Researcher: The target is an AlpA family transcriptional regulator from Neisseriaceae, possibly just one domain of it: MKQSETNDELLTPEDVAKMLCLSKRTVLERYAIRPDFPGRIAISKRKFWWKRSEVMIWLERNKEKRAAT

The starting antibody Fv is: VH: QVHLVQSGAEVKKPGASVKVSCKASGYTFTYYDIHWVRQAPGQRLEWMGWINSKDDLTRYSQKFQDRVTITRDTSASTAYMELSSLRSEDTAVYYCALTIYDPYPYEIAIWGQGTMVTVSS VL: DIVMTQSPDSLAVSLGERATINCKSSQNLFDVVFQRNLLAWYQQKPGQPPKLLFYWASNRASGVPDRFSGSGSGTDFTLTISSLQAEDVAVYYCHQSYSPSPTFGGGTKVEIK

A model of the two together, with the target as the first chain:
Amino acid sequence: MKQSETNDELLTPEDVAKMLCLSKRTVLERYAIRPDFPGRIAISKRKFWWKRSEVMIWLERNKEKRAAT
Amino acid sequence: QVHLVQSGAEVKKPGASVKVSCKASGYTFTYYDIHWVRQAPGQRLEWMGWINSKDDLTRYSQKFQDRVTITRDTSASTAYMELSSLRSEDTAVYYCALTIYDPYPYEIAIWGQGTMVTVSS
Amino acid sequence: DIVMTQSPDSLAVSLGERATINCKSSQNLFDVVFQRNLLAWYQQKPGQPPKLLFYWASNRASGVPDRFSGSGSGTDFTLTISSLQAEDVAVYYCHQSYSPSPTFGGGTKVEIK
Repeated sequence: MKQSETNDELLTPEDVAKMLCLSKRTVLERYAIRPDFPGRIAISKRKFWWKRSEVMIWLERNKEKRAAT
Repeated sequence: QVHLVQSGAEVKKPGASVKVSCKASGYTFTYYDIHWVRQAPGQRLEWMGWINSKDDLTRYSQKFQDRVTITRDTSASTAYMELSSLRSEDTAVYYCALTIYDPYPYEIAIWGQGTMVTVSS
Repeated sequence: DIVMTQSPDSLAVSLGERATINCKSSQNLFDVVFQRNLLAWYQQKPGQPPKLLFYWASNRASGVPDRFSGSGSGTDFTLTISSLQAEDVAVYYCHQSYSPSPTFGGGTKVEIK
């Protein structure tokens, strides 16, 4: 069951940094430029966001798989 | 299943440019990133750059950033790598390669057959 | 760039014996967001493109024989072939994807003694 889209918050680079416990620079230079990172919503080069739901899906996809037992 | 087919071998003179194509079949570029990697004879693999499939961002190796341009044509399912101002040391096999998001990690997993570019005077 | 140093440059091993290939990175490859070491191993036979053997240091790619194993963490990684077969003659590369600008090791050529 999907979460409601009405709860989907737009995250600034600083919001993502707080979420990941990283610096804003680290988010922008290590993760946001990765091909697998969510697509940004931008109105300019300096003003952009990401959907919280997409960042959370990205985190889930990158979880370490448990060893097959 | 994803399959990469590259353009044929090329012979170039110093100072010329070369543009290598890489056609993908079995999927769209929307979900994969495309890398270009070269290998001079008897030498190590050398990463040249990538293009992001989602928003067309590129990143180039510092060694090549002044001479390489990576582009894609989504309607043709084709990526391109252009290397300008060729020198004899650019003689190498040039590979295109893809990362796979699912079920594998975000590592390079699918490689084209390679394109030999020979630069000689 | 993150420098990837492989040792040895070449290795001759008798059929059925163990081959051990080492890879050292100039930076820690453990990514705290992914919770894994962003290191891969590739096999390259003459005239062929590289083939993925391991990802995340120790995770086996599809179709890779059980005699291959990957281990290590942080800056020190190992690829082991427990019982070398004739078809394992190749050059082996480590590769880091920790940086947005990935890099390869110099390669280790494995031959039959």

Modeller: All structures and outcomes here are computed predictions, not laboratory measurements.

Researcher: Numbering each chain sequentially, what do light V33R in CDR-L1 and light Y98R in CDR-L3 do?

Modeller: The starting antibody has no reliable docking position, so neither old residue has known partners. Predicted affinity decreases, and the placement stays uncertain with the arginines.

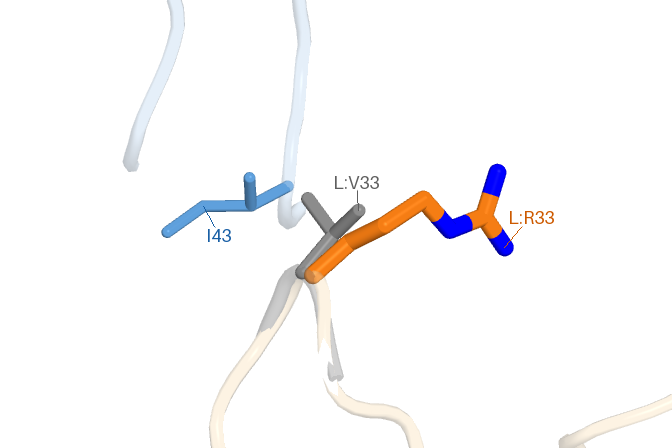
Light V33R near target Ile43, with the old binder overlaid on the new pose, the old side chain gray, the new orange and target residues blue. Each close-up shows one of several predicted models, with close polar atoms joined by dashes; the text counts only contacts that most of the models share.

Researcher: What about heavy R59Y in CDR-H2 with light D31K in CDR-L1?

Modeller: Their original contacts are also unknown. The pair lowers predicted affinity, and without a trustworthy pose I cannot separate the lost heavy-chain charge from the reversed light-chain one.

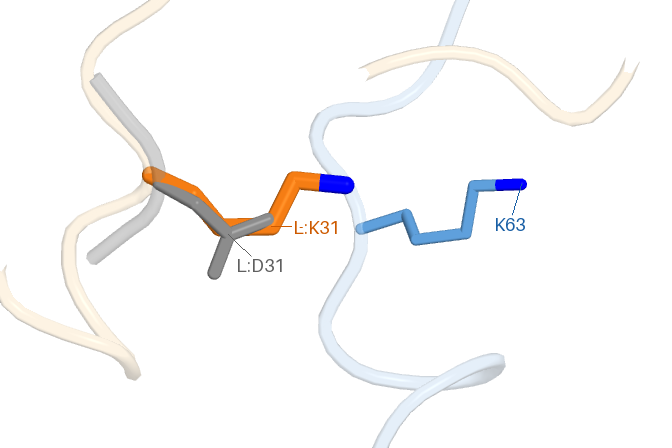
Light D31K near target Lys63, with the old binder overlaid on the new pose.

Researcher: And heavy N52Q alone, in CDR-H2?

Modeller: Asn52 has no assignable partner. Predicted affinity falls with the longer amide, and the complex remains unsettled.

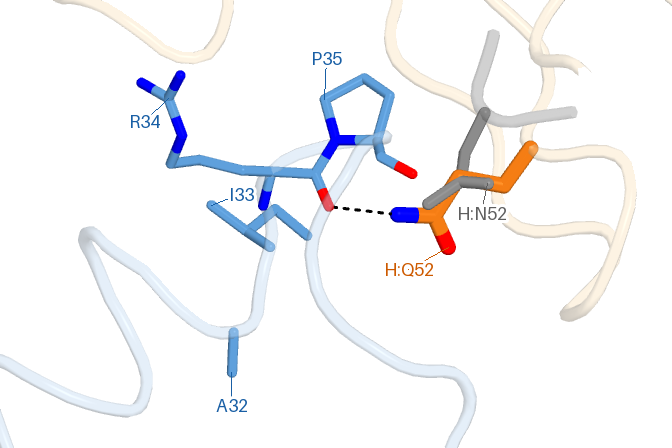
Heavy N52Q with target Ala32, Ile33, Arg34 and Pro35.

Researcher: The next candidate combines heavy R59A with heavy Y106R in CDR-H3.

Modeller: Neither starting residue can be placed against the target. This moves a positive charge between loops, and predicted affinity decreases. No dependable interface appears to explain why.

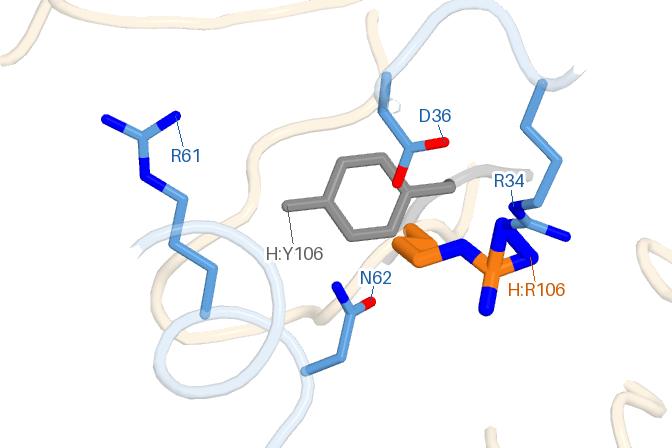
Heavy Y106R with target Arg34, Asp36, Arg61 and Asn62.

Researcher: How does heavy P105Y in CDR-H3 fare?

Modeller: Pro105, whose contacts are unknown, gives way to an aromatic residue with a freer backbone. Predicted affinity goes down, with the docking still unresolved.

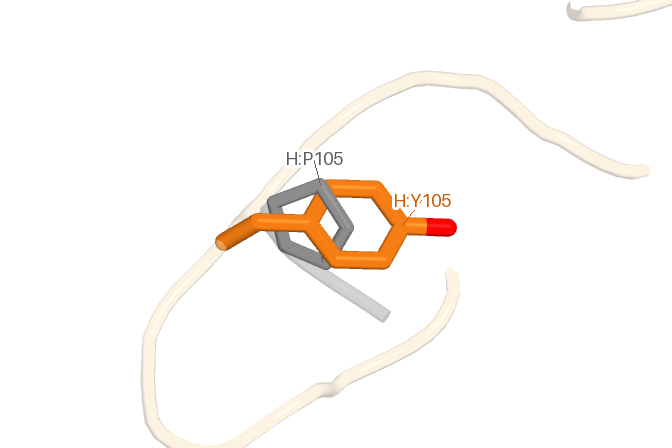
Heavy P105Y, with the old binder overlaid on the new pose and no target residue close enough to draw.

Researcher: Suppose heavy K54E in CDR-H2 accompanies light Y98R.

Modeller: Neither old side chain has an established contact. The result is a decrease in predicted affinity, again without a credible pose to interpret.

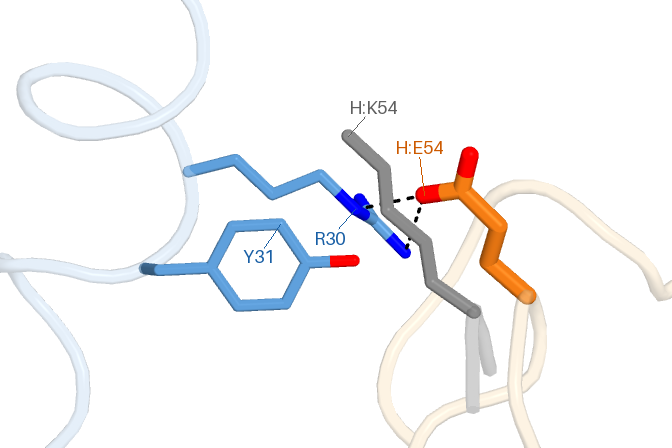
Heavy K54E near target Arg30 and Tyr31, with the old binder overlaid on the new pose.

Researcher: What does light D31N do alone?

Modeller: It removes the charge of Asp31, still without known partners, while keeping its shape. Predicted affinity drops, though the placement is too uncertain to blame a particular bond.

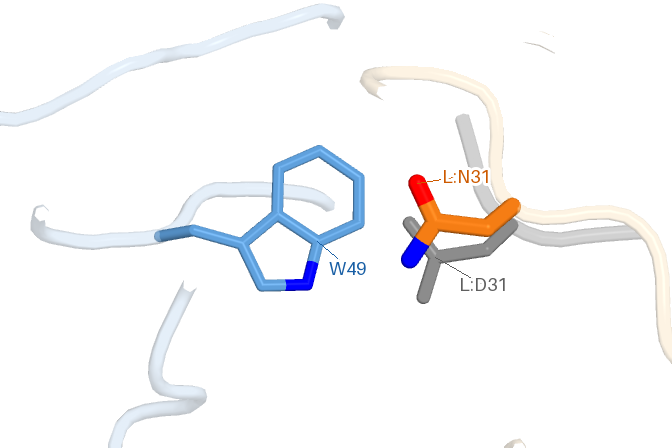
Light D31N near target Trp49, with the old binder overlaid on the new pose.

Researcher: And heavy N52Q with heavy P103G in CDR-H3?

Modeller: Neither old residue has a defined partner. Predicted affinity decreases. Glycine should loosen the loop, but no convincing complex emerges, so the starting design remains the running best.

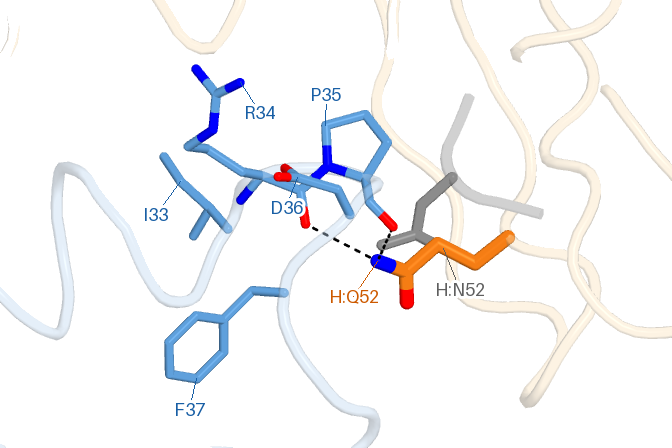
Heavy N52Q with target Ile33, Arg34, Pro35, Asp36 and Phe37.

Researcher: What happens with heavy P103I and heavy P105Y together?

Modeller: Both replace CDR-H3 prolines whose contacts are unknown. Predicted affinity increases greatly, making this the running best. A pose now emerges, yet neither new residue touches the target consistently. Perhaps the loop adopts a more suitable shape. P105Y did not help alone, so the gain needs Ile103, either by itself or in combination.

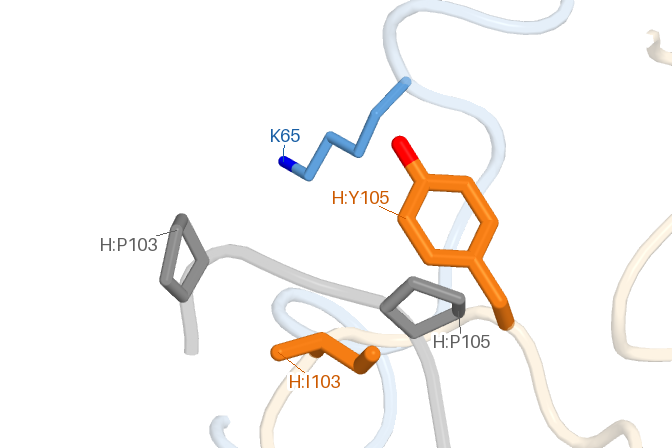
Heavy P103I and P105Y with target Lys65.

Researcher: From there, what about heavy Y31N in CDR-H1 and heavy Y104L in CDR-H3?

Modeller: Heavy Tyr31 rests against target Pro35 and Asp36, and heavy Tyr104 against target Asn62. Predicted affinity decreases sharply, and the pose becomes unreliable. Aromatic rings stack well on proline, so losing Tyr31 is a plausible cause, though either substitution could contribute.

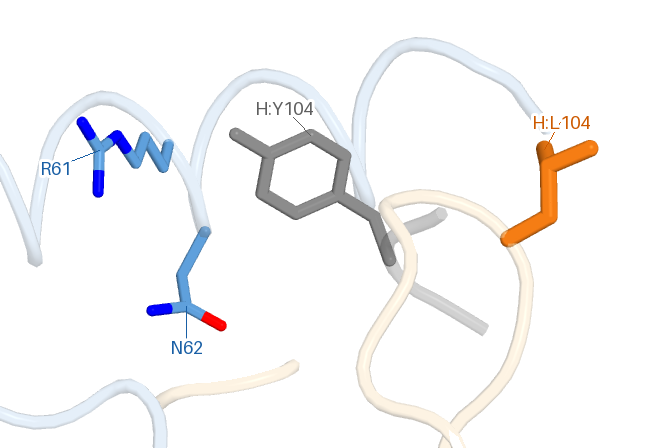
Heavy Y104L with target Arg61 and Asn62.

Researcher: Consider heavy Y106P with light L38D in CDR-L1.

Modeller: Heavy Tyr106 lies against target Arg34 and hydrogen-bonds to target Asn62, while light Leu38 only grazes target Arg30. Predicted affinity increases, and both substitutions join the running best. Pro106 merely brushes Arg34, but Asp38 forms a salt bridge with Arg30. Heavy Tyr101 also gains a backbone hydrogen bond to target Lys65, and light Arg36 bonds to the Asn62 backbone. An acid probably suits Arg30 better than leucine does, although the proline may help by reshaping its loop.

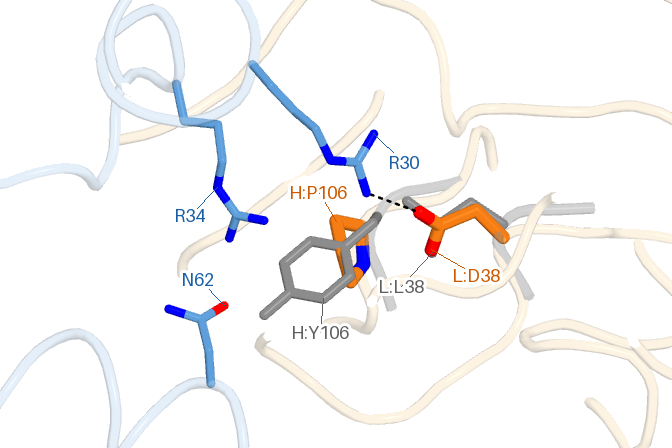
Heavy Y106P and light L38D with target Arg30, Arg34 and Asn62.

Researcher: How about heavy L57Y in CDR-H2 with light D31G?

Modeller: Heavy Leu57 meets target Ile33. Light Asp31 nestles against target Arg30 and Tyr31, with a salt bridge to the first and a hydrogen bond to the second. There is a large decrease in predicted affinity, and the docking loses definition. Glycine cannot make those side-chain bonds, and tyrosine may crowd Ile33.

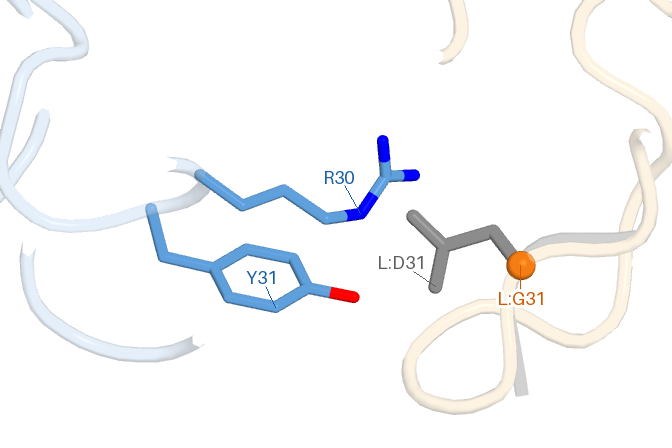
Light D31G with target Arg30 and Tyr31, the variant overlaid on the earlier design's pose.

Researcher: And if light D31G comes with heavy Y31F instead?

Modeller: Light Asp31 has those same bonds, and heavy Tyr31 covers target Pro35 and Asp36. Predicted affinity falls steeply. Phe31 keeps the ring's contacts and heavy Asp33 gains one with Pro35, but Gly31 hardly reaches target Arg30 or Tyr31. Losing the aspartate is the likelier cause, since both candidates share it, though D31G never appears alone.

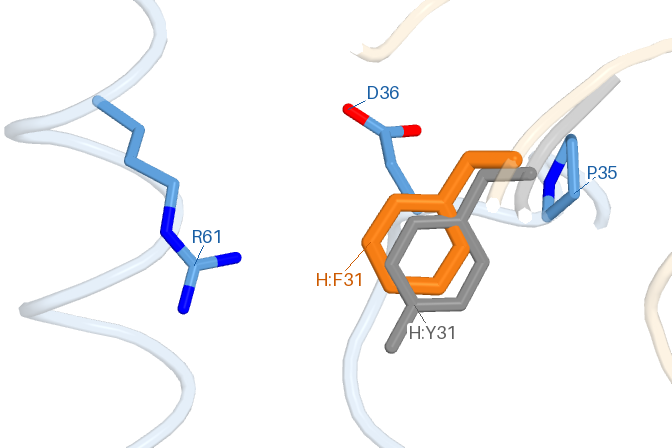
Heavy Y31F with target Pro35, Asp36 and Arg61.

Researcher: What does heavy T58E in CDR-H2 do?

Modeller: Thr58 makes no persistent contact with the target. Predicted affinity rises, so this becomes the running best. Glu58 makes none either, but heavy Lys54 gains a hydrogen bond to the backbone of target Pro38, and light Phe34 now meets target Lys63. The effect seems indirect, perhaps a loop adjustment or general attraction to a target rich in basic residues.

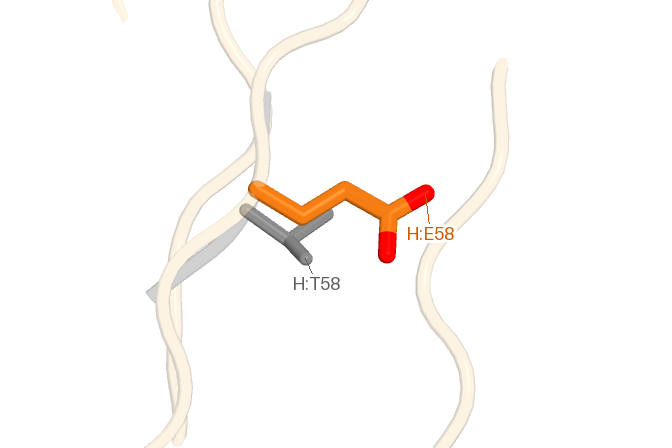
Heavy T58E, with no target residue close enough to draw.

Researcher: What about light Y55M in the framework with light Y98E?

Modeller: Light Tyr55 skims target Arg66, Ala67 and Ala68. Light Tyr98 leans on target Arg30 and hydrogen-bonds to it through the backbone. Predicted affinity decreases greatly. Glu98 still touches Arg30 and forms a salt bridge, and light Pro100 reaches target Ile33. However, the backbone bond disappears, Met55 has no lasting contact, and light Phe34 loses target Leu59 and Lys63. Another acid at Arg30 apparently cannot offset those losses.

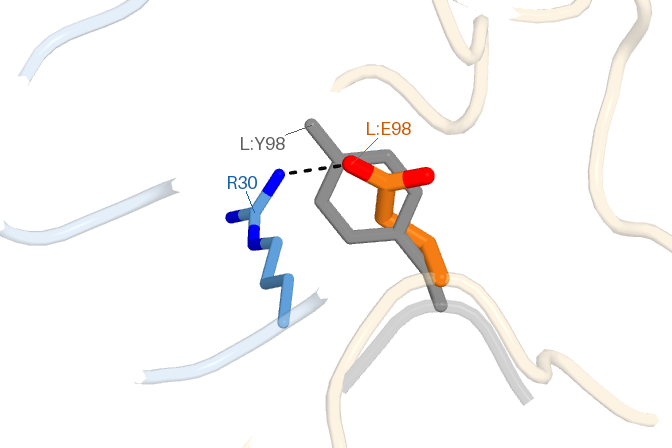
Light Y98E with target Arg30.

Researcher: Take heavy Y31N together with heavy N52Q.

Modeller: Heavy Tyr31 lies over target Pro35 and Asp36, while heavy Asn52 touches Pro35 and hydrogen-bonds to the backbone of target Ile33. Predicted affinity drops substantially, and the pose shifts. Gln52 keeps the bond but leaves Pro35, which Asn31 only grazes. Heavy Lys54 and Asp55 gain contacts with target Phe37, Gly39 and Arg40, but heavy Leu57 loses Ile33, heavy Tyr101 loses Arg34, and light Phe34 loses Leu59. The snug fit around Pro35 probably helps hold the whole antibody in place.

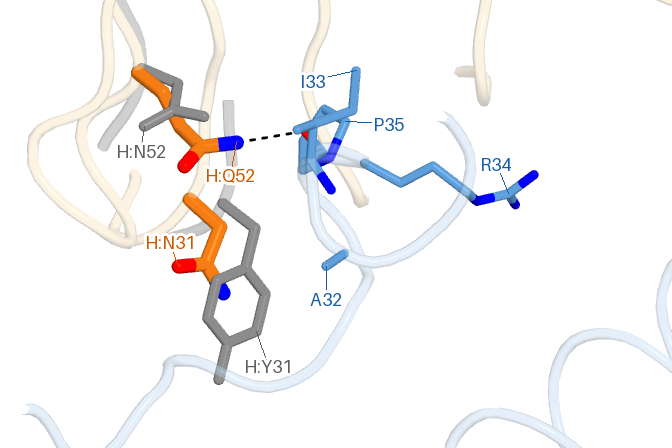
Heavy Y31N and N52Q with target Ala32, Ile33, Arg34 and Pro35, the old binder overlaid on the new pose.

Researcher: And heavy Y104L alone?

Modeller: In the running best, Tyr104 no longer contacts the target consistently. Predicted affinity is essentially unchanged, so the substitution is not kept. Leu104 brushes target Lys65, and light Pro100 gains target Ile33. The ring seems dispensable here, which casts more suspicion on Y31N in their earlier pairing, although the background differed.

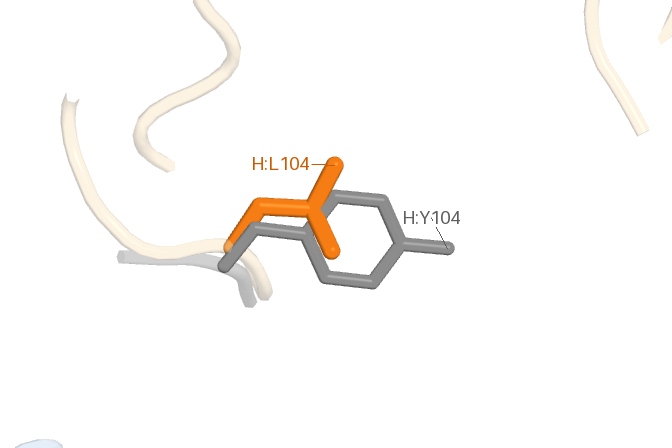
Heavy Y104L, with no target residue close enough to draw.

Researcher: Which design is best overall?

Modeller: It carries heavy T58E, P103I, P105Y and Y106P with light L38D. Its predicted affinity is far above the start's, and confidence in its interface is moderate. The sequence is: VH: QVHLVQSGAEVKKPGASVKVSCKASGYTFTYYDIHWVRQAPGQRLEWMGWINSKDDLERYSQKFQDRVTITRDTSASTAYMELSSLRSEDTAVYYCALTIYDIYYPEIAIWGQGTMVTVSS VL: DIVMTQSPDSLAVSLGERATINCKSSQNLFDVVFQRNDLAWYQQKPGQPPKLLFYWASNRASGVPDRFSGSGSGTDFTLTISSLQAEDVAVYYCHQSYSPSPTFGGGTKVEIK

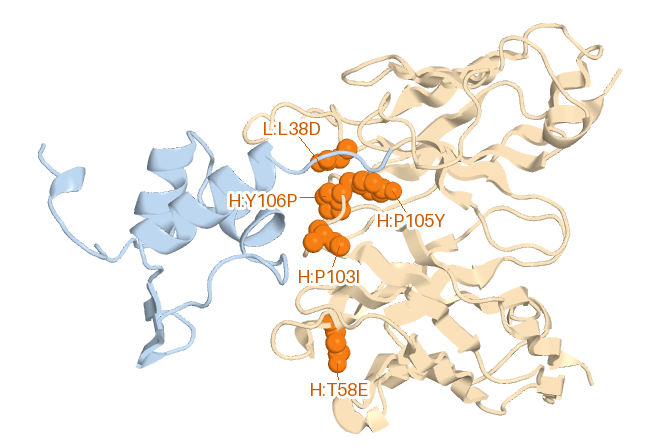
The whole final complex, with the target pale blue, the binder pale orange and side chains that differ from the start as orange spheres.

Researcher: What does this target want from a binder?

Modeller: The predictions favor acids at light 31 and 38 around the target's helical Arg30, with light Tyr98 alongside and Asp31 also bonding to target Tyr31. Hydrophobic side chains cover the neighboring surface: light Val33 meets target Leu22 and Tyr31, and light Phe34 spans target Tyr31 and the helix from Trp58 to Lys63, where light Arg36 bonds to the Asn62 backbone.

On the target's Ile33 to Pro38 loop, they favor hydrophobic heavy Trp50 and Leu57 against Ile33, aromatic rings at heavy 31 and 101 over Pro35, and heavy Asn52 and Lys54 bonding to the backbone. Heavy Tyr105 reaches target Ala68. Residues without direct contact, such as heavy Ile103 and Glu58, also appear to matter.

They disfavor combinations that strip light Asp31, shrink heavy Tyr31, or add a salt bridge at the expense of surrounding packing.